Interviewer: Which surface of the target does this binder cover?

Designer: A mostly helical face of a Streptomyces TetR family transcriptional regulator C-terminal domain-containing protein. The binder, a nanobody, covers one helix and the arginine-bearing loop after it, along with the final helix and chain end. Every structure and binding effect here is a computational prediction, with no experimental measurement behind it.

Interviewer: The target sequence is: MSVEDLVKATGVKPGSLYSAVNTAIENAAEDDEAAAVVRGHLARLERCMTHALENAARRGRVRASLDCSGSAKLLVATCQGLMVVGKADPDEKLLRAIVDNAFLALV

The starting nanobody, numbered sequentially rather than by an antibody scheme, is: QVQLVESGGGVVQAGGSLRLSCAASGSDISSEPIAWYRQAPGNVRRLVAAIGGTTGKANYEDSVRGRFTISRDNAENTVSLQMNSLKPEDTAIYYCNVLSLLHIFSPELESWGQGTQVTVSS

Structure prediction before any mutation:
């Protein structure tokens, strides 16, 4: 399930969608179904990212010795963090610096 | 989408230097992360160096670290690769491109310039 799918299903702006996902995570102990949906989404994104990084490493686009699974976890967490930081502090220089450092780590 | 043209290649003896240039026309690359790649015969096109769009931070593949320097000239809308202490194994066609997650996830959307040949003779 993508962010775009959630926006279509709820009609909520992307920033508000991110708040809704965080609220579901915060209520995980009280709502196992919501927690499982979020866990499943993150796991699918991580597997997709791992596969893409493995392909990129074979194609020479990232470091050949890259820990693709570990880097996928970091990139997924970074993407979630960018949405939180961007909502709280929409400083383009800050956000671009985060992205730059994330990409440079893959070299 | 962004048209990048590589230049500055040539033939040089081992130990020599060359400076490659990556120029954009019709598009501003001053805040785009840019990478240099190289392709030796029979091999895939492989990342050599990258420079961040905003931070100006650079990173390098291990075999070129300390010998190559990537830099940005926003006034000229170019990115350069200074190559010092060249070795025969640096012989390749060199390409520049935008460094993007789109290229990682959608390799069919990659587009490449003609590249610039670097030949290092022993």
């Amino acid at each position: 399930m993508s962010v775009e799918d959630l926006v279509k299903a709820t009609g909520v702006k992307p920033g508000s969608l991110y708040s809704a996902v965080n609220t579901a995570i915060e209520n995980a102990a009280e709502d196992d179904e919501a927690a499982a949906v979020v866990r499943g989404h993150l796991a699918r994104l991580e597997r997709c990212m791992t596969h893409a990084l493995e392909n990129a490493a074979r194609r020479g686009r990232v470091r050949a010795s890259l820990d693709c699974s570990g880097s996928a976890k970091l990139l997924v967490a970074t993407c979630q963090g960018l949405m939180v930081v961007g909502k709280a502090d929409p400083d383009e220089k800050l956000l671009r610096a985060i992205v730059d450092n994330a990409f440079l780590a893959l070299v | 989408q962004v048209q990048l043209v590589e230049s500055g290649g040539g033939v040089v003896q081992a130990g020599g230097s060359l400076r490659l240039s990556c120029a954009a026309s019709g598009s501003d690359i001053s805040s785009e992360p840019i990478a240099w790649y190289r392709q030796a015969p029979g091999n895939v096109r492989r990342l050599v160096a990258a420079i961040g769009g905003t931070t100006g931070k650079a990173n390098y593949e291990d075999s070129v670290r300390g010998r190559f320097t990537i830099s940005r000239d926003n006034a000229e809308n170019t990115v350069s690769l200074q190559m010092n202490s060249l070795k025969p194994e640096d012989t390749a066609i060199y390409y520049c491109n935008v460094l993007s997650l789109l290229h990682i996830f959608s390799p069919e959307l990659e587009s490449w310039g003609q590249g610039t040949q670097v030949t290092v003779s022993s």

Where does it make contact?

Designer: CDR2 lies along the target's final helix, from Arg96 to Val107. CDR3 meets target Met49, Ala52 and Phe103, and joins the framework around target Arg59 and Arg61. Each design applies its replacements to the incumbent, the best binder so far.

Interviewer: Does p.Pro33Leu/p.Thr54Glu disrupt the binder's association with the target?

Designer: No, association is predicted to improve, and this design becomes the incumbent. In CDR1, Pro33 has no steady contact, whereas leucine reaches target Phe103. In CDR2, Glu54 keeps threonine's contact with target Arg96 and backbone hydrogen bond to Asp100, adding Lys93 and Ala97. Leucine suits an aromatic neighbour and glutamate a basic patch, so either could contribute.

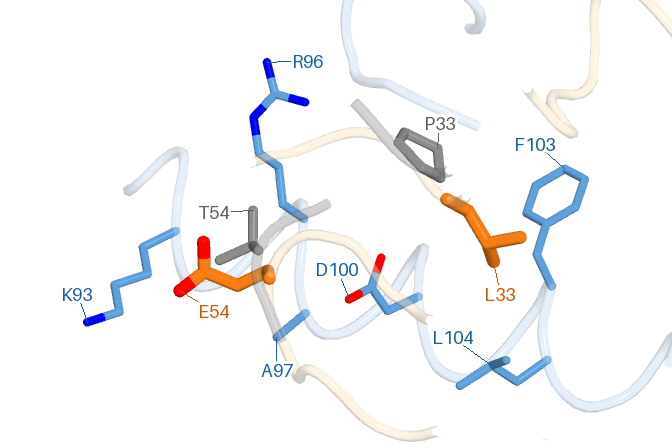
The p.Pro33Leu/p.Thr54Glu sites near target Lys93, Arg96, Asp100 and Phe103, with old side chains gray, new ones orange and target residues blue. Here and below, any dashes link polar atoms that lie close in one sampled model; some don't hold up in repeat predictions, and the text doesn't count them.

Interviewer: How does p.Ala50Tyr/p.Val98Trp compare with the incumbent?

Designer: It probably underperforms it. In CDR2, Tyr50 presses against target Leu104 and Val107, which alanine only grazes. CDR3 position 98 has no steady contact as valine or tryptophan. The added bulk may unsettle neighbours, since Leu33 leaves target Phe103 and Gly53 loses its backbone hydrogen bond to target Asp100.

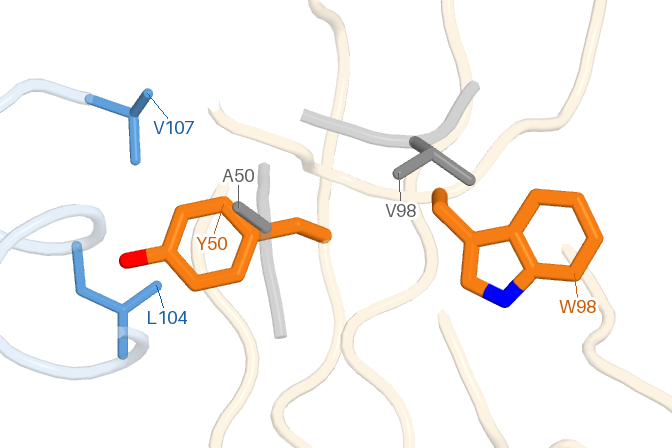
The p.Ala50Tyr/p.Val98Trp sites with target Leu104 and Val107.

Interviewer: Does p.Val98Asp gain or lose affinity?

Designer: Neither, by prediction, so the incumbent stays. Unlike valine, Asp98 forms a backbone hydrogen bond to target Arg61, and binder His103 also bonds to that arginine. However, binder Ile104 gives up its bond to target Arg59 and its contact with Phe103. The gains and losses may cancel.

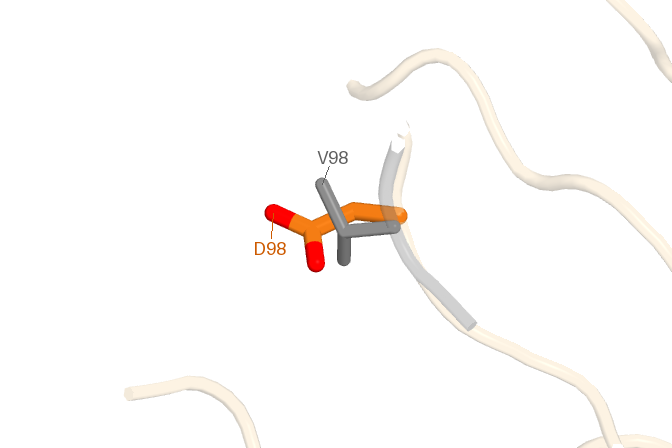
The p.Val98Asp site, with no target residue close enough to draw.

Interviewer: Does p.Gly52Arg disrupt association?

Designer: Yes, the predicted disruption is large. Gly52 in CDR2 only brushes target Asp100 and Leu104, while arginine lies against both. Although its charge complements the aspartate, the Gly53 bond to Asp100 disappears, and Glu54 leaves target Lys93 and Arg96. I infer that the side chain props the loop away from the helix.

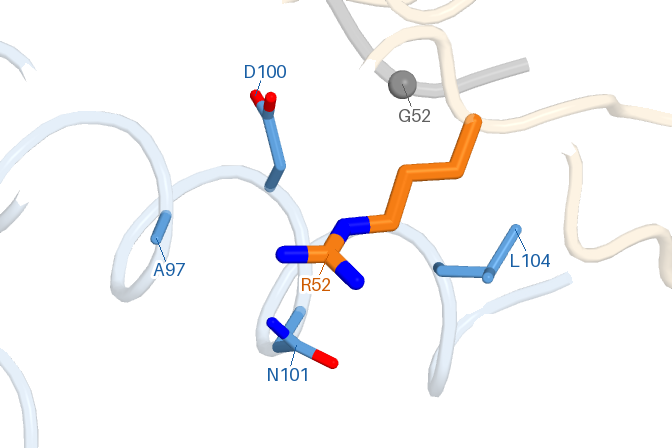
The p.Gly52Arg site with target Ala97, Asp100, Asn101 and Leu104.

Interviewer: How do you rate p.Gly52Val/p.Phe105Pro against the incumbent?

Designer: It probably underperforms by a wide margin. Val52 also presses on target Asp100 and Leu104, and both Gly53 and Thr55 lose backbone bonds to Asp100. In CDR3, proline gives up phenylalanine's hydrophobic contacts with target Met49 and Ala52, touching Ala9 instead. Crowding in one loop and lost packing in the other are both plausible causes.

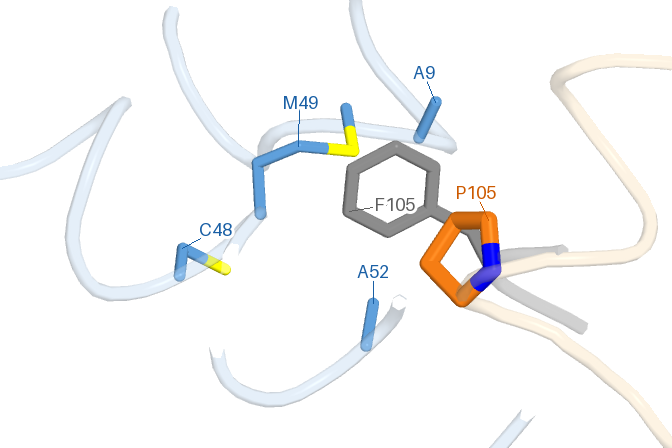
The p.Phe105Pro site with target Ala9, Cys48, Met49 and Ala52.

Interviewer: Is affinity gained or lost with p.Gly53Asp/p.His103Lys?

Designer: It is predicted to fall. Asp53 trades glycine's backbone bond to target Asp100 for a potentially repulsive pairing of negative charges, and Glu54 loses its packing on the helix. In CDR3, His103 has a backbone bond to target Arg59, but lysine makes no steady contact near this already positive patch. Either replacement could be responsible.

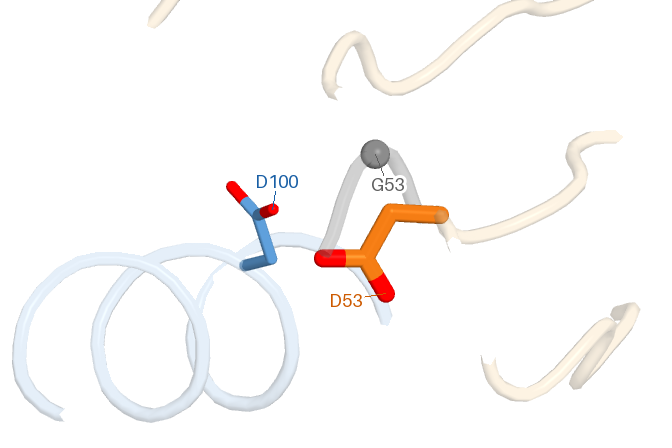
The p.Gly53Asp site with target Asp100.

Interviewer: Is association disrupted by p.Ile104Thr?

Designer: Yes, it is predicted to weaken. Ile104 in CDR3 nestles among target Ala52, Leu53, Ala56 and Phe103. Threonine keeps the backbone bond to target Arg59 but none of that packing. It is probably too small and polar for this hydrophobic hollow, even though binder Phe105 picks up the Leu53 contact.

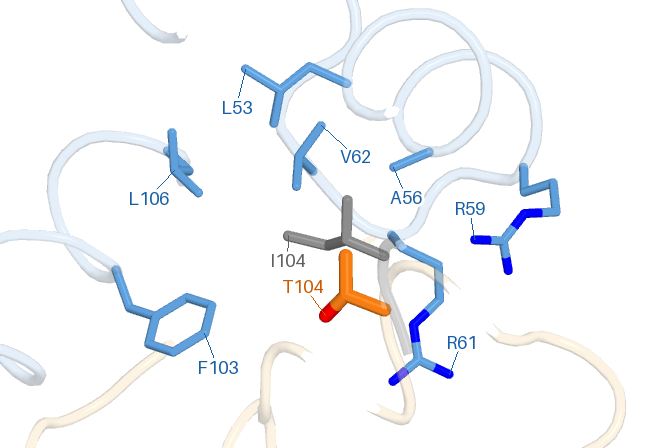
The p.Ile104Thr site with target Leu53, Ala56, Arg59, Val62 and Phe103.

Interviewer: How does p.Gly52Gln/p.Glu110Lys measure up?

Designer: It probably falls short of the incumbent, and the binder shifts on the target. Gln52 rests on target Asp100, and the Gly53 bond to it vanishes again. In CDR3, Glu110 forms salt bridges with target Arg59 and Arg61, whereas lysine, positive like them, makes no steady contact. Crowding and charge reversal may both count.

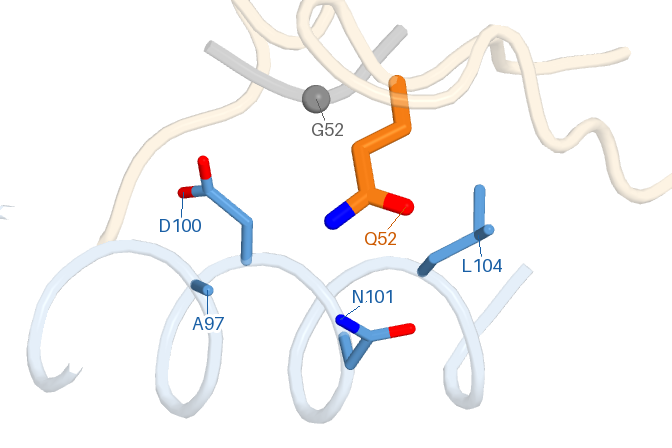
The p.Gly52Gln site with target Ala97, Asp100, Asn101 and Leu104.

Interviewer: Does p.Leu33Phe/p.Thr55Tyr gain or lose affinity?

Designer: It loses predicted affinity. Phe33 extends leucine's contact with target Phe103 to Asp100, Leu104 and Val107. In CDR2, however, Tyr55 touches only target Ala97, dropping threonine's backbone and side-chain bonds to Asp100, and Glu54 loses its packing. The wider aromatic contact apparently fails to compensate, though the two effects cannot be separated.

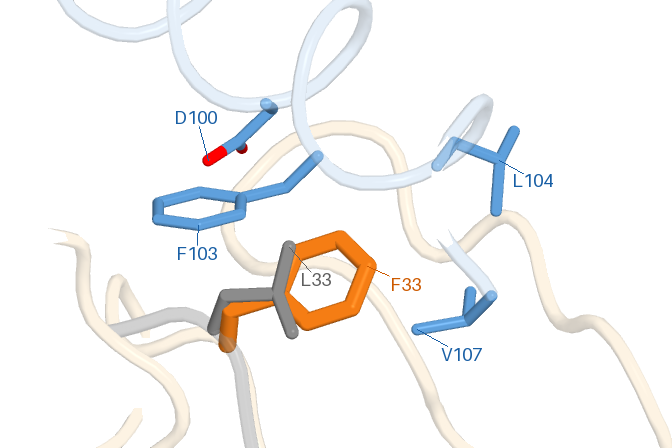
The p.Leu33Phe site with target Asp100, Phe103, Leu104 and Val107.

Interviewer: Does p.Leu99Asn disrupt association?

Designer: No, association is predicted to strengthen, making this the incumbent. Leu99 in CDR3 touches target Phe103, while the polar asparagine has no steady contact. Elsewhere, binder Glu32 gains a salt bridge with target Arg96, Leu33 reaches Asp100, and binder Ser100 meets Phe103 as Leu101 leaves it. Other contacts are lost too, so any benefit seems indirect, perhaps from the loops resettling.

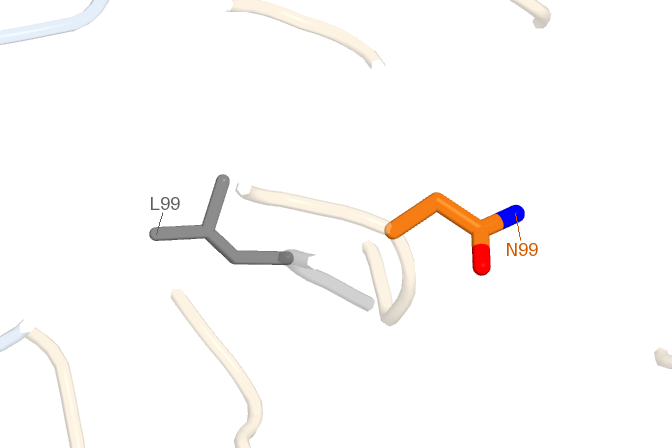
The p.Leu99Asn site, with the old binder laid onto the new pose and no target residue close enough to draw.

Interviewer: How does p.Leu33Ile/p.Glu54Ile compare?

Designer: It probably matches the incumbent, which stays. Ile33 touches target Asp100 and Phe103 just as leucine does. Ile54 drops glutamate's contacts with target Lys93 and Ala97 but keeps Arg96 and the backbone bond to Asp100. That suggests a negative charge is not essential here.

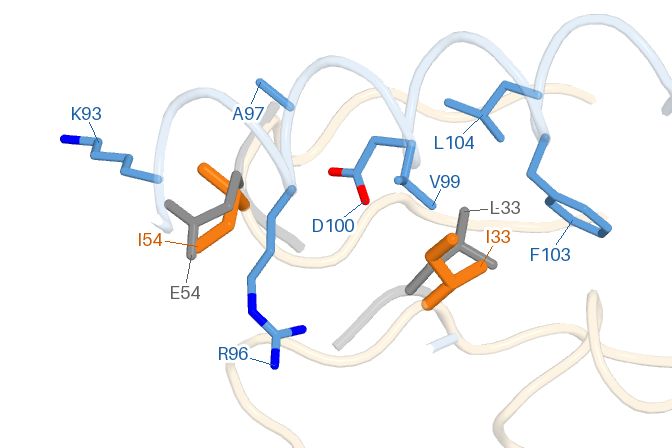
The p.Leu33Ile/p.Glu54Ile sites with target Lys93, Arg96, Ala97, Asp100 and Phe103.

Interviewer: Does affinity rise or fall with p.Ser31Gln/p.Ser100Val?

Designer: Neither is predicted, so the incumbent stands. In CDR1, position 31 bonds to target Arg96 through its backbone, which glutamine does as well as serine. Val100, like serine, lies against target Phe103. The Glu32 salt bridge disappears without an evident net cost.

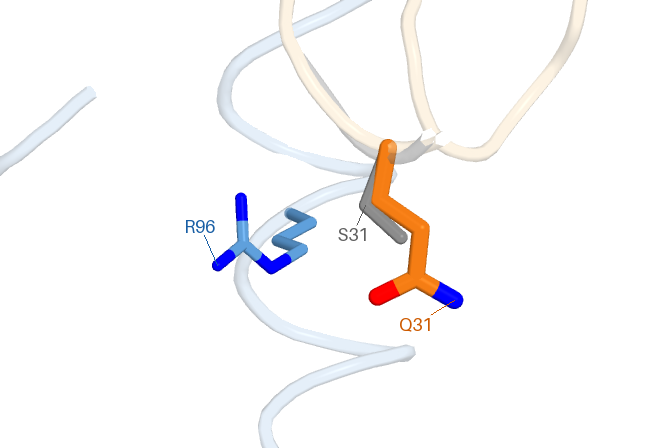
The p.Ser31Gln site with target Arg96.

Interviewer: Does p.Asn59Val/p.Ile104Met disrupt association?

Designer: Yes, severely, according to the prediction. In CDR2, Val59 keeps contact with target Val107 but swaps asparagine's hydrogen bond to the target Leu104 backbone for packing. Met104 retains isoleucine's contacts with target Ala56, Val62 and Phe103, adding Leu106 and a backbone bond to Arg59. These local changes hardly explain the drop, though CDR1 also loses its links to target Arg96 and Asp100.

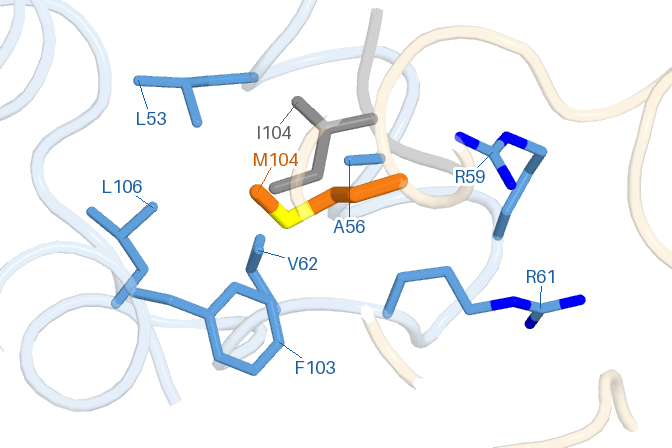
The p.Ile104Met site with target Ala56, Arg59, Val62, Phe103 and Leu106.

Interviewer: How does p.Asn59Ala fare against the incumbent?

Designer: It probably performs about equally, and is not kept. Alanine also forfeits the hydrogen bond while resting on target Leu104 and Val107. That bond therefore looks dispensable, and its loss alone is unlikely to explain the previous design.

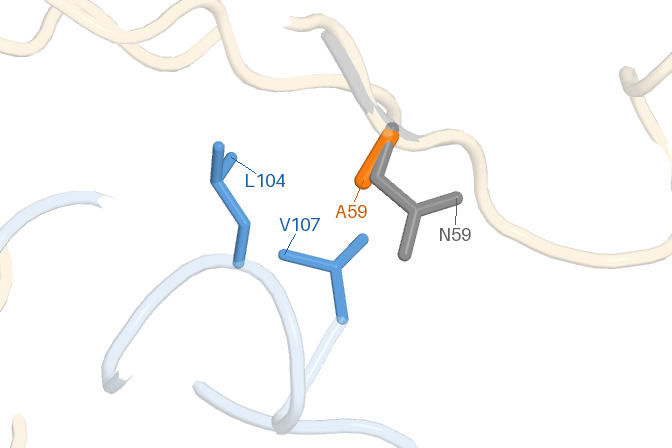
The p.Asn59Ala site with target Leu104 and Val107.

Interviewer: Does p.Ser100Thr/p.Leu101Trp gain or lose affinity?

Designer: It gains predicted affinity and becomes the incumbent. Thr100 keeps serine's contact with target Phe103. Next along CDR3, Leu101 touches only target Met1, whereas tryptophan settles against Leu75, Val99, Ala102, Phe103 and Leu106. A broad ring suits that hydrophobic patch and offers a plausible explanation, but neither replacement appears alone.

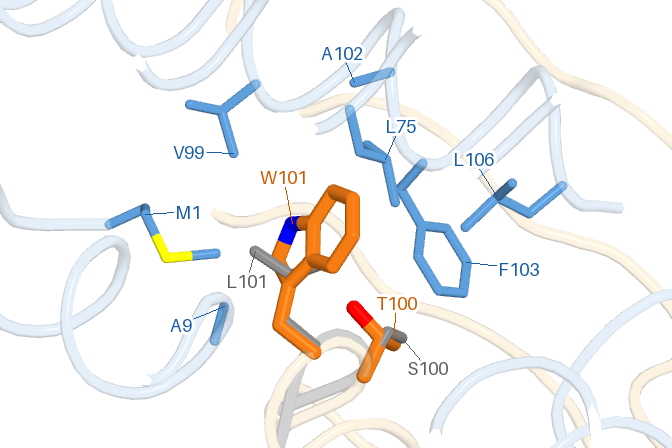
The p.Ser100Thr/p.Leu101Trp sites with target Met1, Leu75, Val99, Ala102, Phe103 and Leu106.

Interviewer: Is association disrupted by p.Ser31Gln/p.Thr55Tyr?

Designer: No, it is predicted to be essentially unaffected, and the incumbent remains. Gln31 preserves the backbone bond to target Arg96. Tyr55 loses threonine's contact with target Ala97, and Glu54 again loses its packing. Thr55 already lacks its bonds to target Asp100 in this incumbent, so there may be less to lose than before.

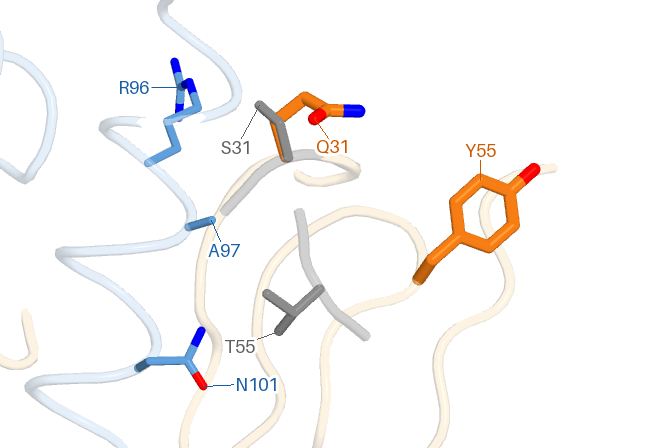
The p.Ser31Gln/p.Thr55Tyr sites with target Arg96, Ala97 and Asn101.

Interviewer: How do you rate p.Ile51Phe?

Designer: It probably matches the incumbent, so it is not adopted. Isoleucine and phenylalanine at this CDR2 position both merely skim target Leu104, although Leu33 loses its contact with that residue. The larger ring seems to find nothing further to grip.

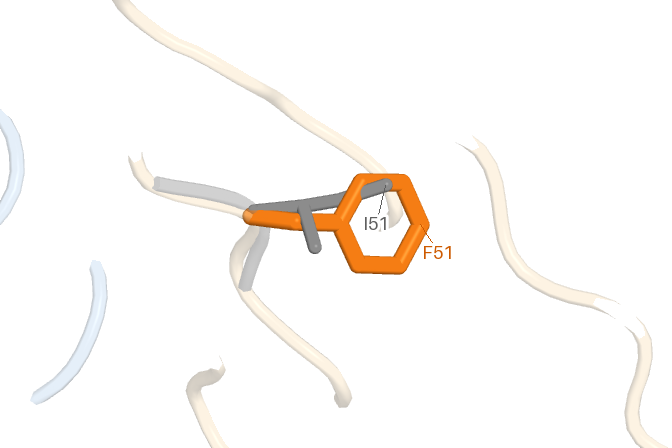
The p.Ile51Phe site, with no target residue close enough to draw.

Interviewer: Which design is best overall?

Designer: The one carrying p.Pro33Leu/p.Thr54Glu/p.Leu99Asn/p.Ser100Thr/p.Leu101Trp. It is predicted to bind far better than the start, with a confidently modelled interface.

Its sequence is: QVQLVESGGGVVQAGGSLRLSCAASGSDISSELIAWYRQAPGNVRRLVAAIGGETGKANYEDSVRGRFTISRDNAENTVSLQMNSLKPEDTAIYYCNVNTWLHIFSPELESWGQGTQVTVSS

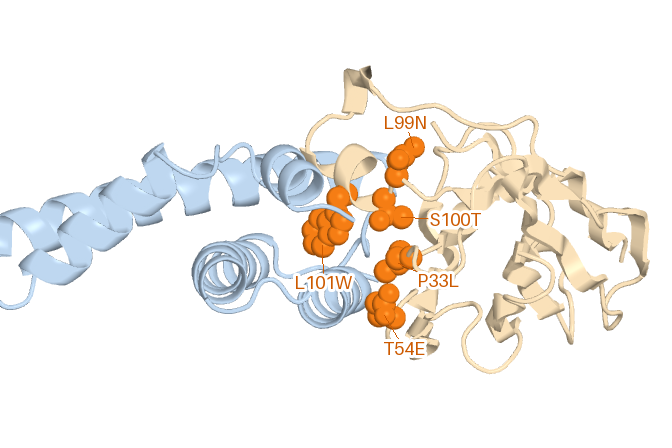
The whole final complex, with the target pale blue, the binder pale orange and side chains that differ from the start as orange spheres.

Interviewer: What does this target want from a binder?

Designer: The predictions favor hydrophobic cover on and around target Phe103. That means leucine or isoleucine at binder position 33, tryptophan at 101 alongside threonine at 100, isoleucine at 104, and phenylalanine at 105 over target Met49 and Ala52. Position 99 does better as asparagine than leucine, despite making no steady contact.

They also favor a close CDR2 approach, with glycines at 52 and 53 and backbone bonds from 53 and 54 to target Asp100. Glu110 complements target Arg59 and Arg61, where the framework also rests. Positions 31, 51 and 54 tolerate the alternatives tried, and 59 accepts alanine.

What they suggest avoiding is a larger residue at 52 or a small polar one at 104. With less certainty, because these come in pairs, they disfavor aspartate at 53, lysine at 103 or 110, proline at 105, bulky aromatics at 50 and 98 together, and valine at 59 with methionine at 104. Extra contacts appear of little use when they cost CDR2 its hold on the helix.